# Fitting a nanobody to the helices and strands of RelE

A surface that mixes hydrocarbon with charge poses two problems at once. A binder has to cover the oily side chains, yet give any polar group it buries a partner to replace water. This site on RelE, an addiction module toxin from the Patescibacteria group, is such a surface: isoleucines and a phenylalanine lie among acidic and basic residues, beside a strand whose backbone can form hydrogen bonds.

Target: MRHSIAKPQFDRDIQRLKQRGKNIEKLISVISIIEQGKKLLPSLRPHKLKGEYGGCWECHIESDWLLIWEFYPNRILLIRTGSHADLFE

Starting nanobody: QVQLQESGGGLVQAGGSLRLSCAKSGRSSNIYNMGWFRQAPGKEREFVAAIHWVADIANYADSVKGRFTILRDKGMNTAYLQMNSLEPEDTAVYYCAATDLWSPGLRVFDFWGQGTQVTVSS

Backbone model:
């Protein structure tokens, strides 16, 4: 079990999603599964990232709602969450 | 250093209500979770309620669900515990607690207040 820490940008990402009316509890449930070390459902399409986010993982909370995180020995680092446009533009 | 100060404890009759306050002070910038624990004489300290400041999600011990509500101010400086339908079994010292971990639903906390006595008479 690894508890999460977050980058300051992640908190700003959350506020943006709340302003858009997104259901943050969906994100929380996915983070909880990652913290427990359990496999995410294939429908969330979890995979490792390359390039700018090399070494990080990504999954899809919804089709245009991504979560990016990184594993550490005893923590999950929450990096970014949001639409493809939010994260990659 | 984070410092927590509880207030609002006291004596109340069964069926009554009481609101506890916990003021956070110090220059810590990363408190994401605050909560309440309680300890009755001869018992271990037990979780009561906690709230995640960023996600705005609360969780409660089963024994208080529907009776207690945890609230927070917009400034992230004060958490409140509204306690309704109080029972003699709610008699305890109530402690405010906090952590800088981001995870919601935590029941293990790092920073603690001094406690405030709540006594419910029948």
């Amino acid at each position: 079990m690894r508890h999460s820490i977050a980058k300051p940008q992640f908190d700003r990402d959350i506020q943006r999603l709340k302003q858009r009316g997104k259901n943050i509890e969906k994100l929380i449930s996915v983070i909880s599964i990652i913290e427990q070390g359990k496999k995410l459902l294939p429908s969330l399409r979890p995979h490792k990232l390359k390039g700018e986010y090399g070494g990080c993982w990504e999954c899809h909370i919804e089709s245009d709602w991504l979560l990016i995180w990184e594993f550490y020995p005893n923590r999950i680092l929450l990096i970014r969450t949001g639409s493809h446009a939010d994260l990659f533009e | 250093q984070v410092q927590l100060q509880e207030s609002g404890g006291g004596l109340v009759q069964a069926g009554g209500s009481l609101r506890l306050s916990c003021a956070k002070s110090g220059r810590s910038s990363n408190i994401y979770n605050m909560g309440w624990f309680r300890q009755a004489p001869g018992k271990e300290r037990e979780f009561v309620a906690a709230i995640h400041w960023v996600a705005d999600i609360a969780n409660y011990a089963d024994s208080v669900k529907g009776r207690f509500t945890i609230l927070r101010d917009k400034g992230m400086n004060t958490a409140y515990l509204q306690m309704n339908s109080l029972e003699p079994e709610d008699t305890a010292v109530y402690y405010c607690a906090a952590t800088d971990l981001w995870s919601p639903g935590l029941r293990v906390f790092d920073f603690w207040g001094q406690g405030t006595q709540v006594t419910v008479s029948s």

Numbering runs sequentially along each chain and follows no antibody scheme. All structures and binding outcomes here are computational estimates, and none has been measured.

At the start, the binder's CDR3 loop sets Trp102 among the target's Ile5, Ala6, Phe10, Ile14, Ile28, Ile31 and Leu78. This tryptophan also hydrogen-bonds to target Asp11 and pairs backbone to backbone with target Ser4. Each step mutates the running best, initially this design.

## Step 1: Glycine in place of Leu101, valine in place of Pro104

With these two CDR3 mutations, the modelled interface deteriorates sharply. Leu101 rested against target His3 and Arg75, and Pro104 against target Ile28; the variant cannot be placed reliably. Adding glycine while removing proline may loosen the loop around Trp102, but neither mutation can be blamed alone.

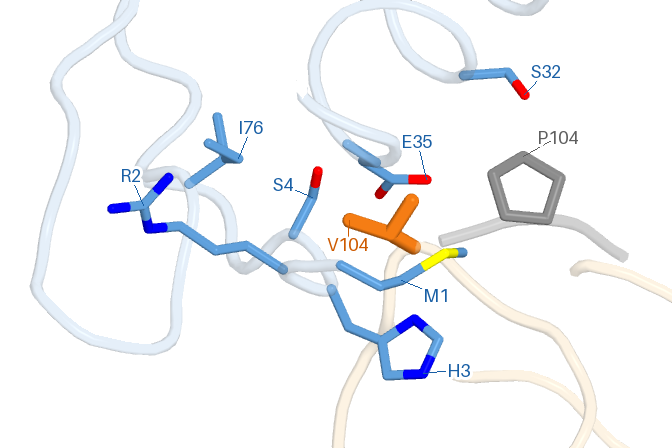
Valine in place of Pro104, overlaid on the earlier pose near target Ser4, Ser32 and Glu35, with the old side chain gray, the new orange and the target blue. Dashes in these pictures mark polar contacts in a single prediction; the text counts only contacts that most of the models share.

## Step 2: Lysine in place of Val54

Lysine at this CDR2 position is expected to hurt. Valine touched target Ile14 while its backbone bonded to target Lys18, and no dependable pose emerges without it. A long, charged chain probably suits this spot less than a compact hydrophobic one.

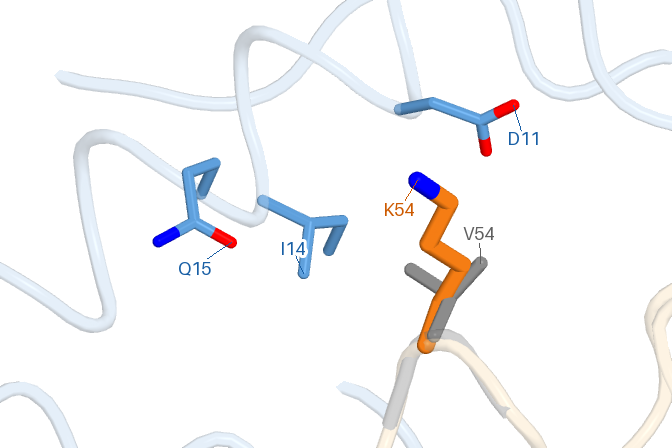
Lysine in place of Val54, near target Asp11, Ile14 and Gln15.

## Step 3: Threonine in place of Ala55

Threonine makes the modelled interaction much stronger and joins the running best. In CDR2, alanine only grazed target Lys18 and Ile28; threonine grazes Ile24 as well. Binder Tyr32 gains contact with target Ala6 and Trp102 with target Ser4, while Trp102 loses its Asp11 bond and binder Leu106 eases off target His3. These small shifts do not explain so large a gain.

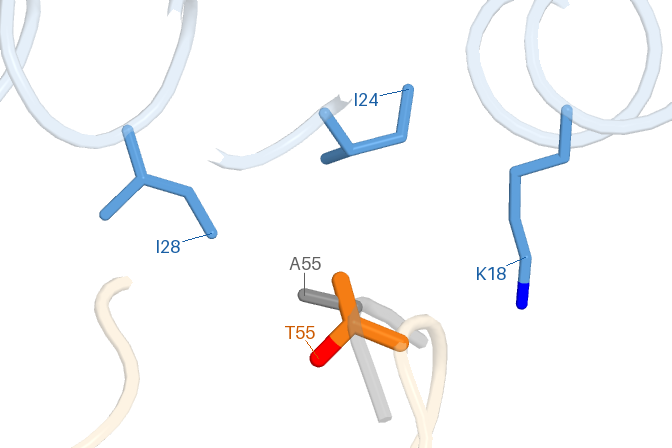
Threonine in place of Ala55, beside target Lys18, Ile24 and Ile28.

## Step 4: Histidine in place of Tyr32

The modelled interface improves with histidine in CDR1, so it is kept. Tyrosine lay against target Ala6, whereas histidine touches and hydrogen-bonds to target Asp11. Binder Trp102 also recovers its bond to that aspartate. The smaller ring may position a donor better for the carboxylate.

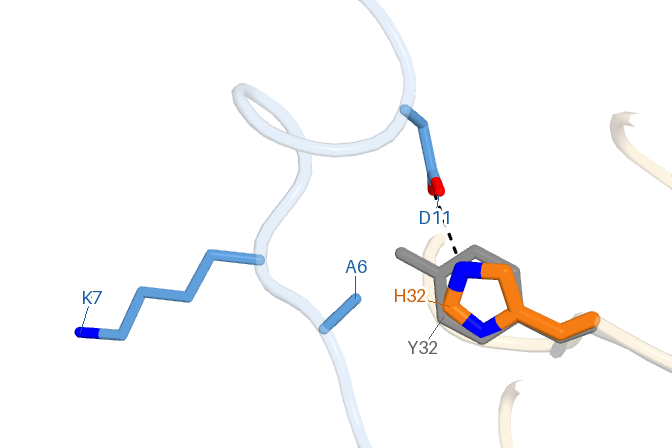
Histidine in place of Tyr32, with target Ala6, Lys7 and Asp11.

## Step 5: Isoleucine in place of Pro104

The predicted effect of isoleucine is neutral, and proline stays. Either hydrophobic side chain covers target Ile28. Binder Ser103 gains a bond to the target's Ser4 backbone and Leu106 settles against target His3, but binder His32 loses its packing against Asp11, perhaps an even trade.

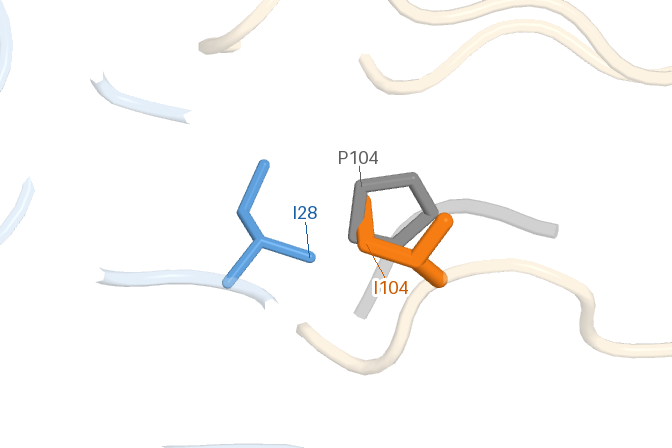
Isoleucine in place of Pro104, beside target Ile28.

## Step 6: Arginine in place of Gly105, leucine in place of Val108

Together these CDR3 mutations are expected to help, and both are carried forward. Neither old residue had a lasting contact. Now Arg105 forms a salt bridge with Glu25 on a target helix, and Leu108 brushes target His3. The charge pair is an appealing explanation, although arginine is not tested alone.

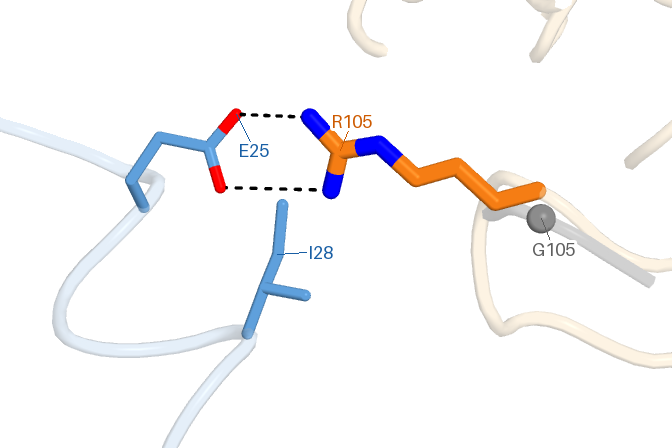
Arginine in place of Gly105, with target Glu25 and Ile28.

## Step 7: Glycine in place of Val54

Glycine has a strongly negative predicted effect. In the running best, valine lies against target Asp11 and Ile14, with backbone hydrogen bonds to Gln15 and Lys18. The variant's placement is uncertain. Considered alongside lysine, this suggests that a compact, branched side chain helps seat CDR2 on the helix.

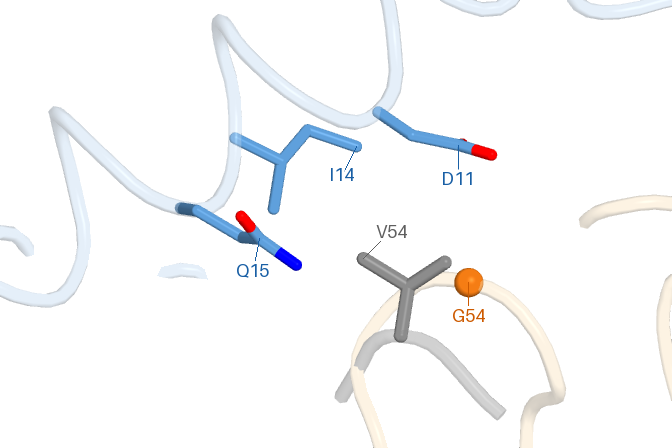
Glycine in place of Val54, near target Asp11, Ile14 and Gln15.

## Step 8: Tyrosine in place of Thr55

The modelled interaction gets far weaker with tyrosine. Threonine only skimmed target Lys18 and Ile24, while the ring reaches Ile14 and hydrogen-bonds to Asp11. However, binder Val54 loses Ile14 and its backbone bonds to the helix. The bulky residue seems to win its contacts by displacing its neighbour.

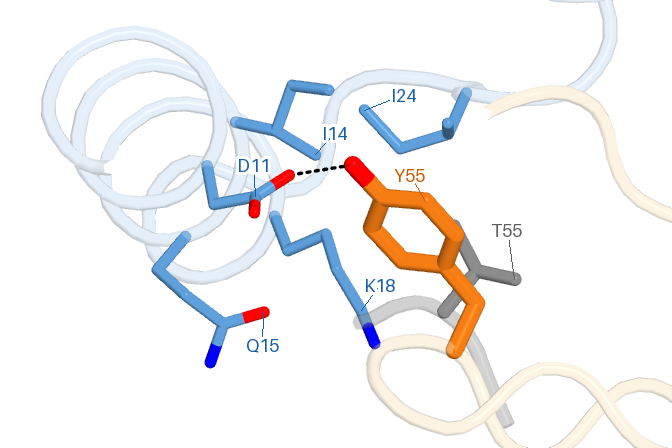
Tyrosine in place of Thr55, among target Asp11, Ile14, Gln15, Lys18 and Ile24.

## Step 9: Glutamate in place of Asp100

Glutamate leaves the modelled interface about the same and is not adopted. Both acids make only glancing contact from CDR3 to target Ile5, so the extra length finds no new partner.

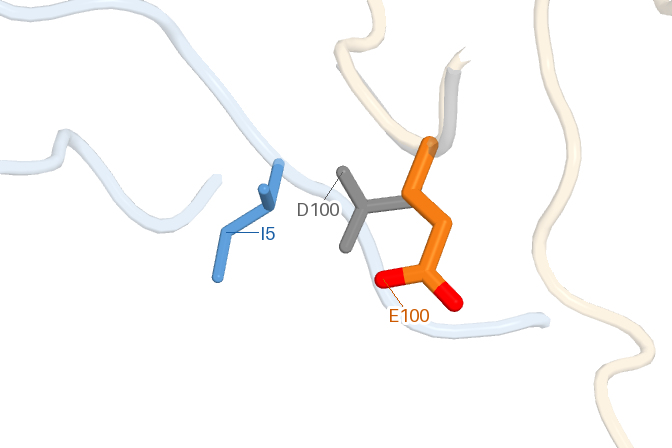
Glutamate in place of Asp100, near target Ile5.

## Step 10: Isoleucine in place of Pro104, alongside Arg105 and Leu108

In this background, isoleucine is expected to hurt. It still covers target Ile28, and binder Ser103 and Leu106 make the same gains as before. But Trp102 loses contact with Ile28, and Arg105 loses its bridge to target Glu25. A once neutral mutation may now be costly because there is a salt bridge next door to disturb.

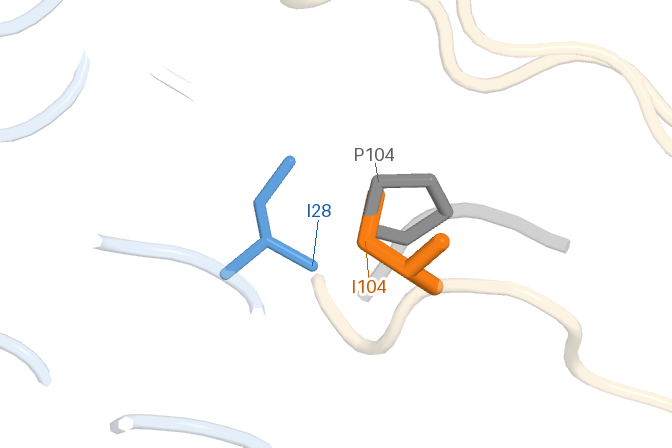
Isoleucine in place of Pro104, next to target Ile28.

## Step 11: Tyrosine in place of His32, arginine in place of Asp100

This pair weakens the modelled interaction greatly. Binder position 32 trades target Asp11 for packing and a hydrogen bond at Ala6. Arg100 meets target His3 and brings its positive charge near target Arg75. The pose shifts: despite new CDR2 contacts with target Ile24, Leu101 leaves Arg75 and Trp102 loses its backbone pairing with target Ser4. Repulsion is plausible, but cannot be separated from the loss of histidine.

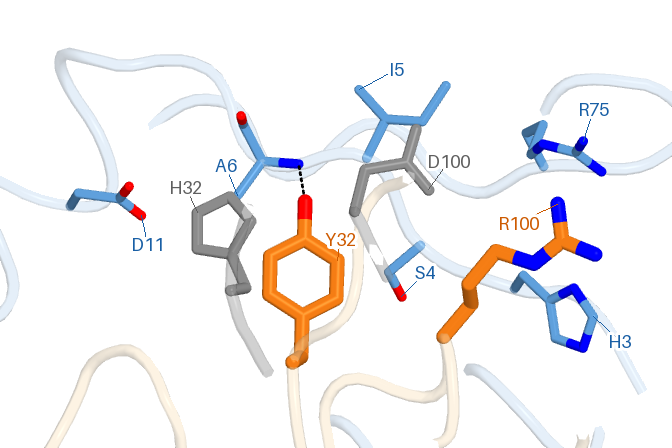
Tyrosine in place of His32 and arginine in place of Asp100, with target His3, Ala6, Asp11 and Arg75.

## Step 12: Asparagine in place of Ser103

Asparagine makes little predicted difference, so serine remains in CDR3. Serine hydrogen-bonded to target Glu35; the amide bonds to both Glu35 and target Ser32. Binder Asp56 also gains a salt bridge with target Lys18, whose backbone partner switches from binder Val54 to Thr55. Extra polar contacts may merely repay the cost of shedding water.

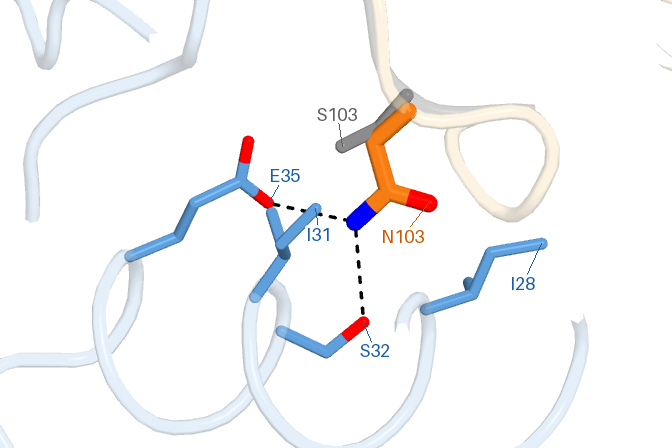
Asparagine in place of Ser103, with target Ile28, Ile31, Ser32 and Glu35.

## Step 13: Aspartate in place of Leu101

With aspartate, the modelled interface deteriorates severely. Leucine lay against both His3 and Arg75 of the target. Aspartate keeps His3 and hydrogen-bonds to it, but loses Arg75 despite their opposite charges. Elsewhere, binder Arg72 approaches the similarly charged target Lys18. Position 101 probably needs nonpolar bulk, which an arginine's long side chain can rest against.

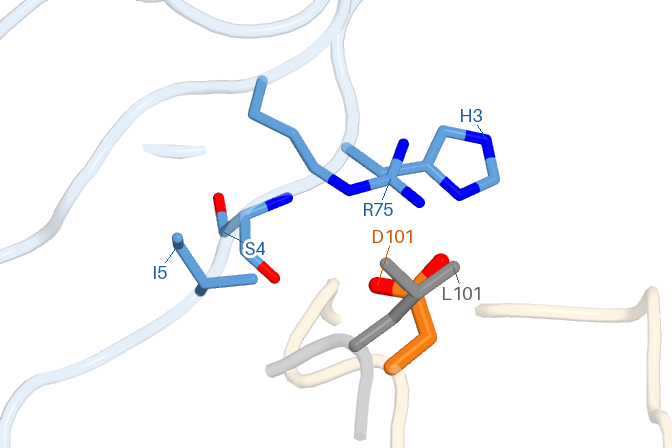
Aspartate in place of Leu101, near target His3, Ser4, Ile5 and Arg75.

## Step 14: Threonine in place of Leu106

The predicted effect of threonine at this CDR3 position is negative. Leucine lightly touched target His3, and threonine has no persistent partner. Binder Leu108 closes onto His3 and CDR2 gains bonds to target Lys18, so the contacts do not readily account for the decline.

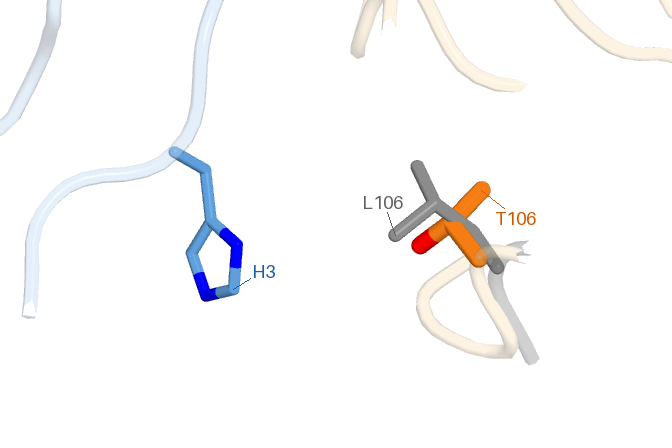
Threonine in place of Leu106, near target His3.

## Step 15: Tyrosine in place of Leu101, glycine in place of Ser103

These mutations are expected to hurt badly. Tyrosine retains target His3 but exchanges Arg75 for Ile5, and glycine gives up the hydrogen bond to target Glu35. Either loss, or a floppier CDR3, could be responsible.

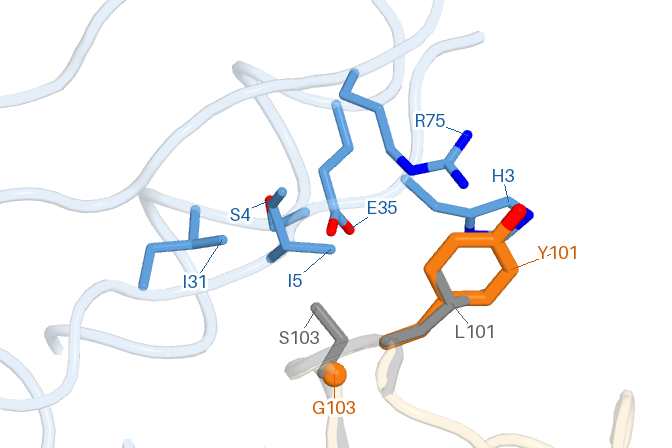
Tyrosine in place of Leu101 and glycine in place of Ser103, with target His3, Ile5, Glu35 and Arg75.

## Step 16: Proline in place of Leu108

The modelled interaction gets weaker with proline. Both residues just reach target His3, and binder Thr55 gains a backbone bond to target Lys18, which leaves the result unexplained. Proline's restricted backbone might fit this part of CDR3 poorly.

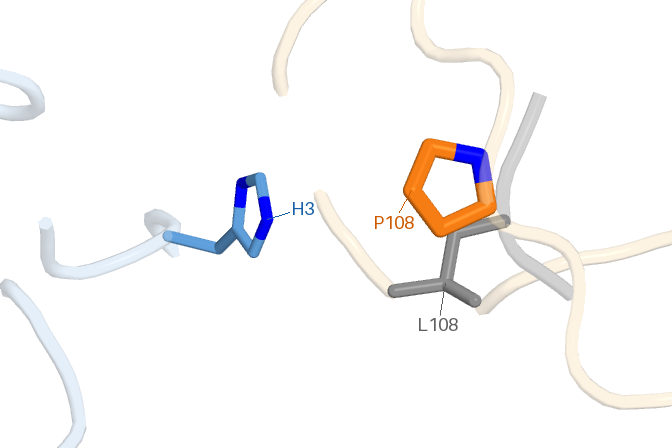
Proline in place of Leu108, near target His3.

## Step 17: Lysine in place of Ser103

Lysine leaves the modelled interaction essentially unchanged and is not kept. It replaces serine's hydrogen bond to target Glu35 with a salt bridge and bonds to target Ser32, while CDR2 gains bonds to target Lys18. As with asparagine, desolvating and ordering a longer side chain may cancel the benefit.

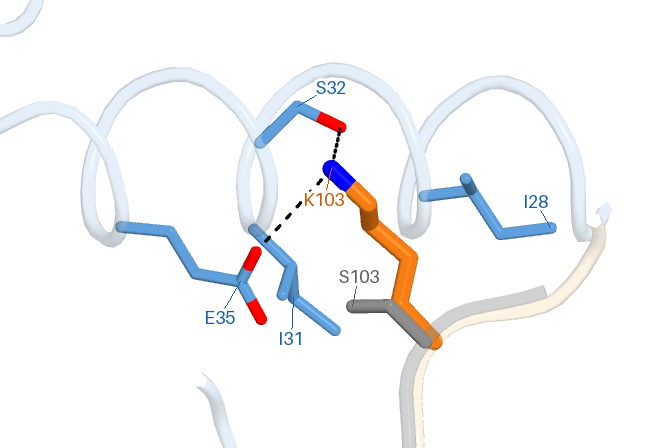
Lysine in place of Ser103, with target Ile28, Ile31, Ser32 and Glu35.

## What this target wants from a binder

The overall best design comes from step 6 and carries His32, Thr55, Arg105 and Leu108. Its interface is confidently modelled and predicted to be far better than the starting one.

Final nanobody: QVQLQESGGGLVQAGGSLRLSCAKSGRSSNIHNMGWFRQAPGKEREFVAAIHWVTDIANYADSVKGRFTILRDKGMNTAYLQMNSLEPEDTAVYYCAATDLWSPRLRLFDFWGQGTQVTVSS

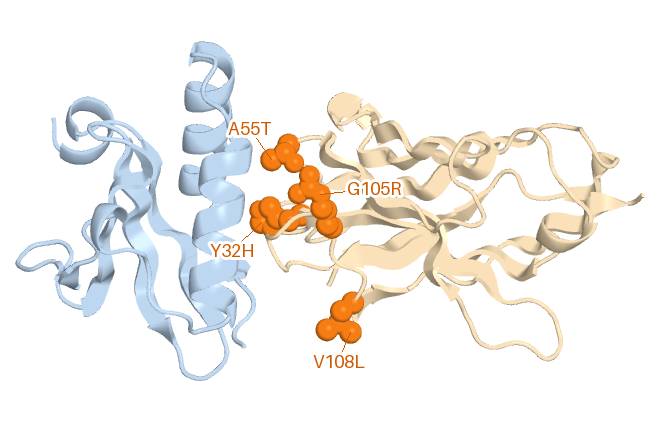
The final complex, with the target pale blue, the binder pale orange and the side chains that differ from the start as orange spheres.

The predictions favor a hydrophobic CDR3 centre. Trp102, never itself mutated, covers the target's nonpolar patch and pairs with its strand, flanked by leucine at 101 and proline at 104. In CDR2 they favor compact, branched residues: valine at 54 and threonine at 55.

Around that centre, the preferred design offers the target's acids polar partners: His32 for Asp11, Arg105 (introduced with Leu108) for Glu25, and a donor at 103 for Glu35, where serine, asparagine and lysine serve about equally.

The predictions argue against glycine or lysine at binder position 54, a bulky ring at 55, aspartate at 101, threonine at 106 and proline at 108. More tentatively, they discourage placing positive charge near target Arg75. New contacts that displace the existing grip of Val54 or Trp102 are also expected to be a poor trade.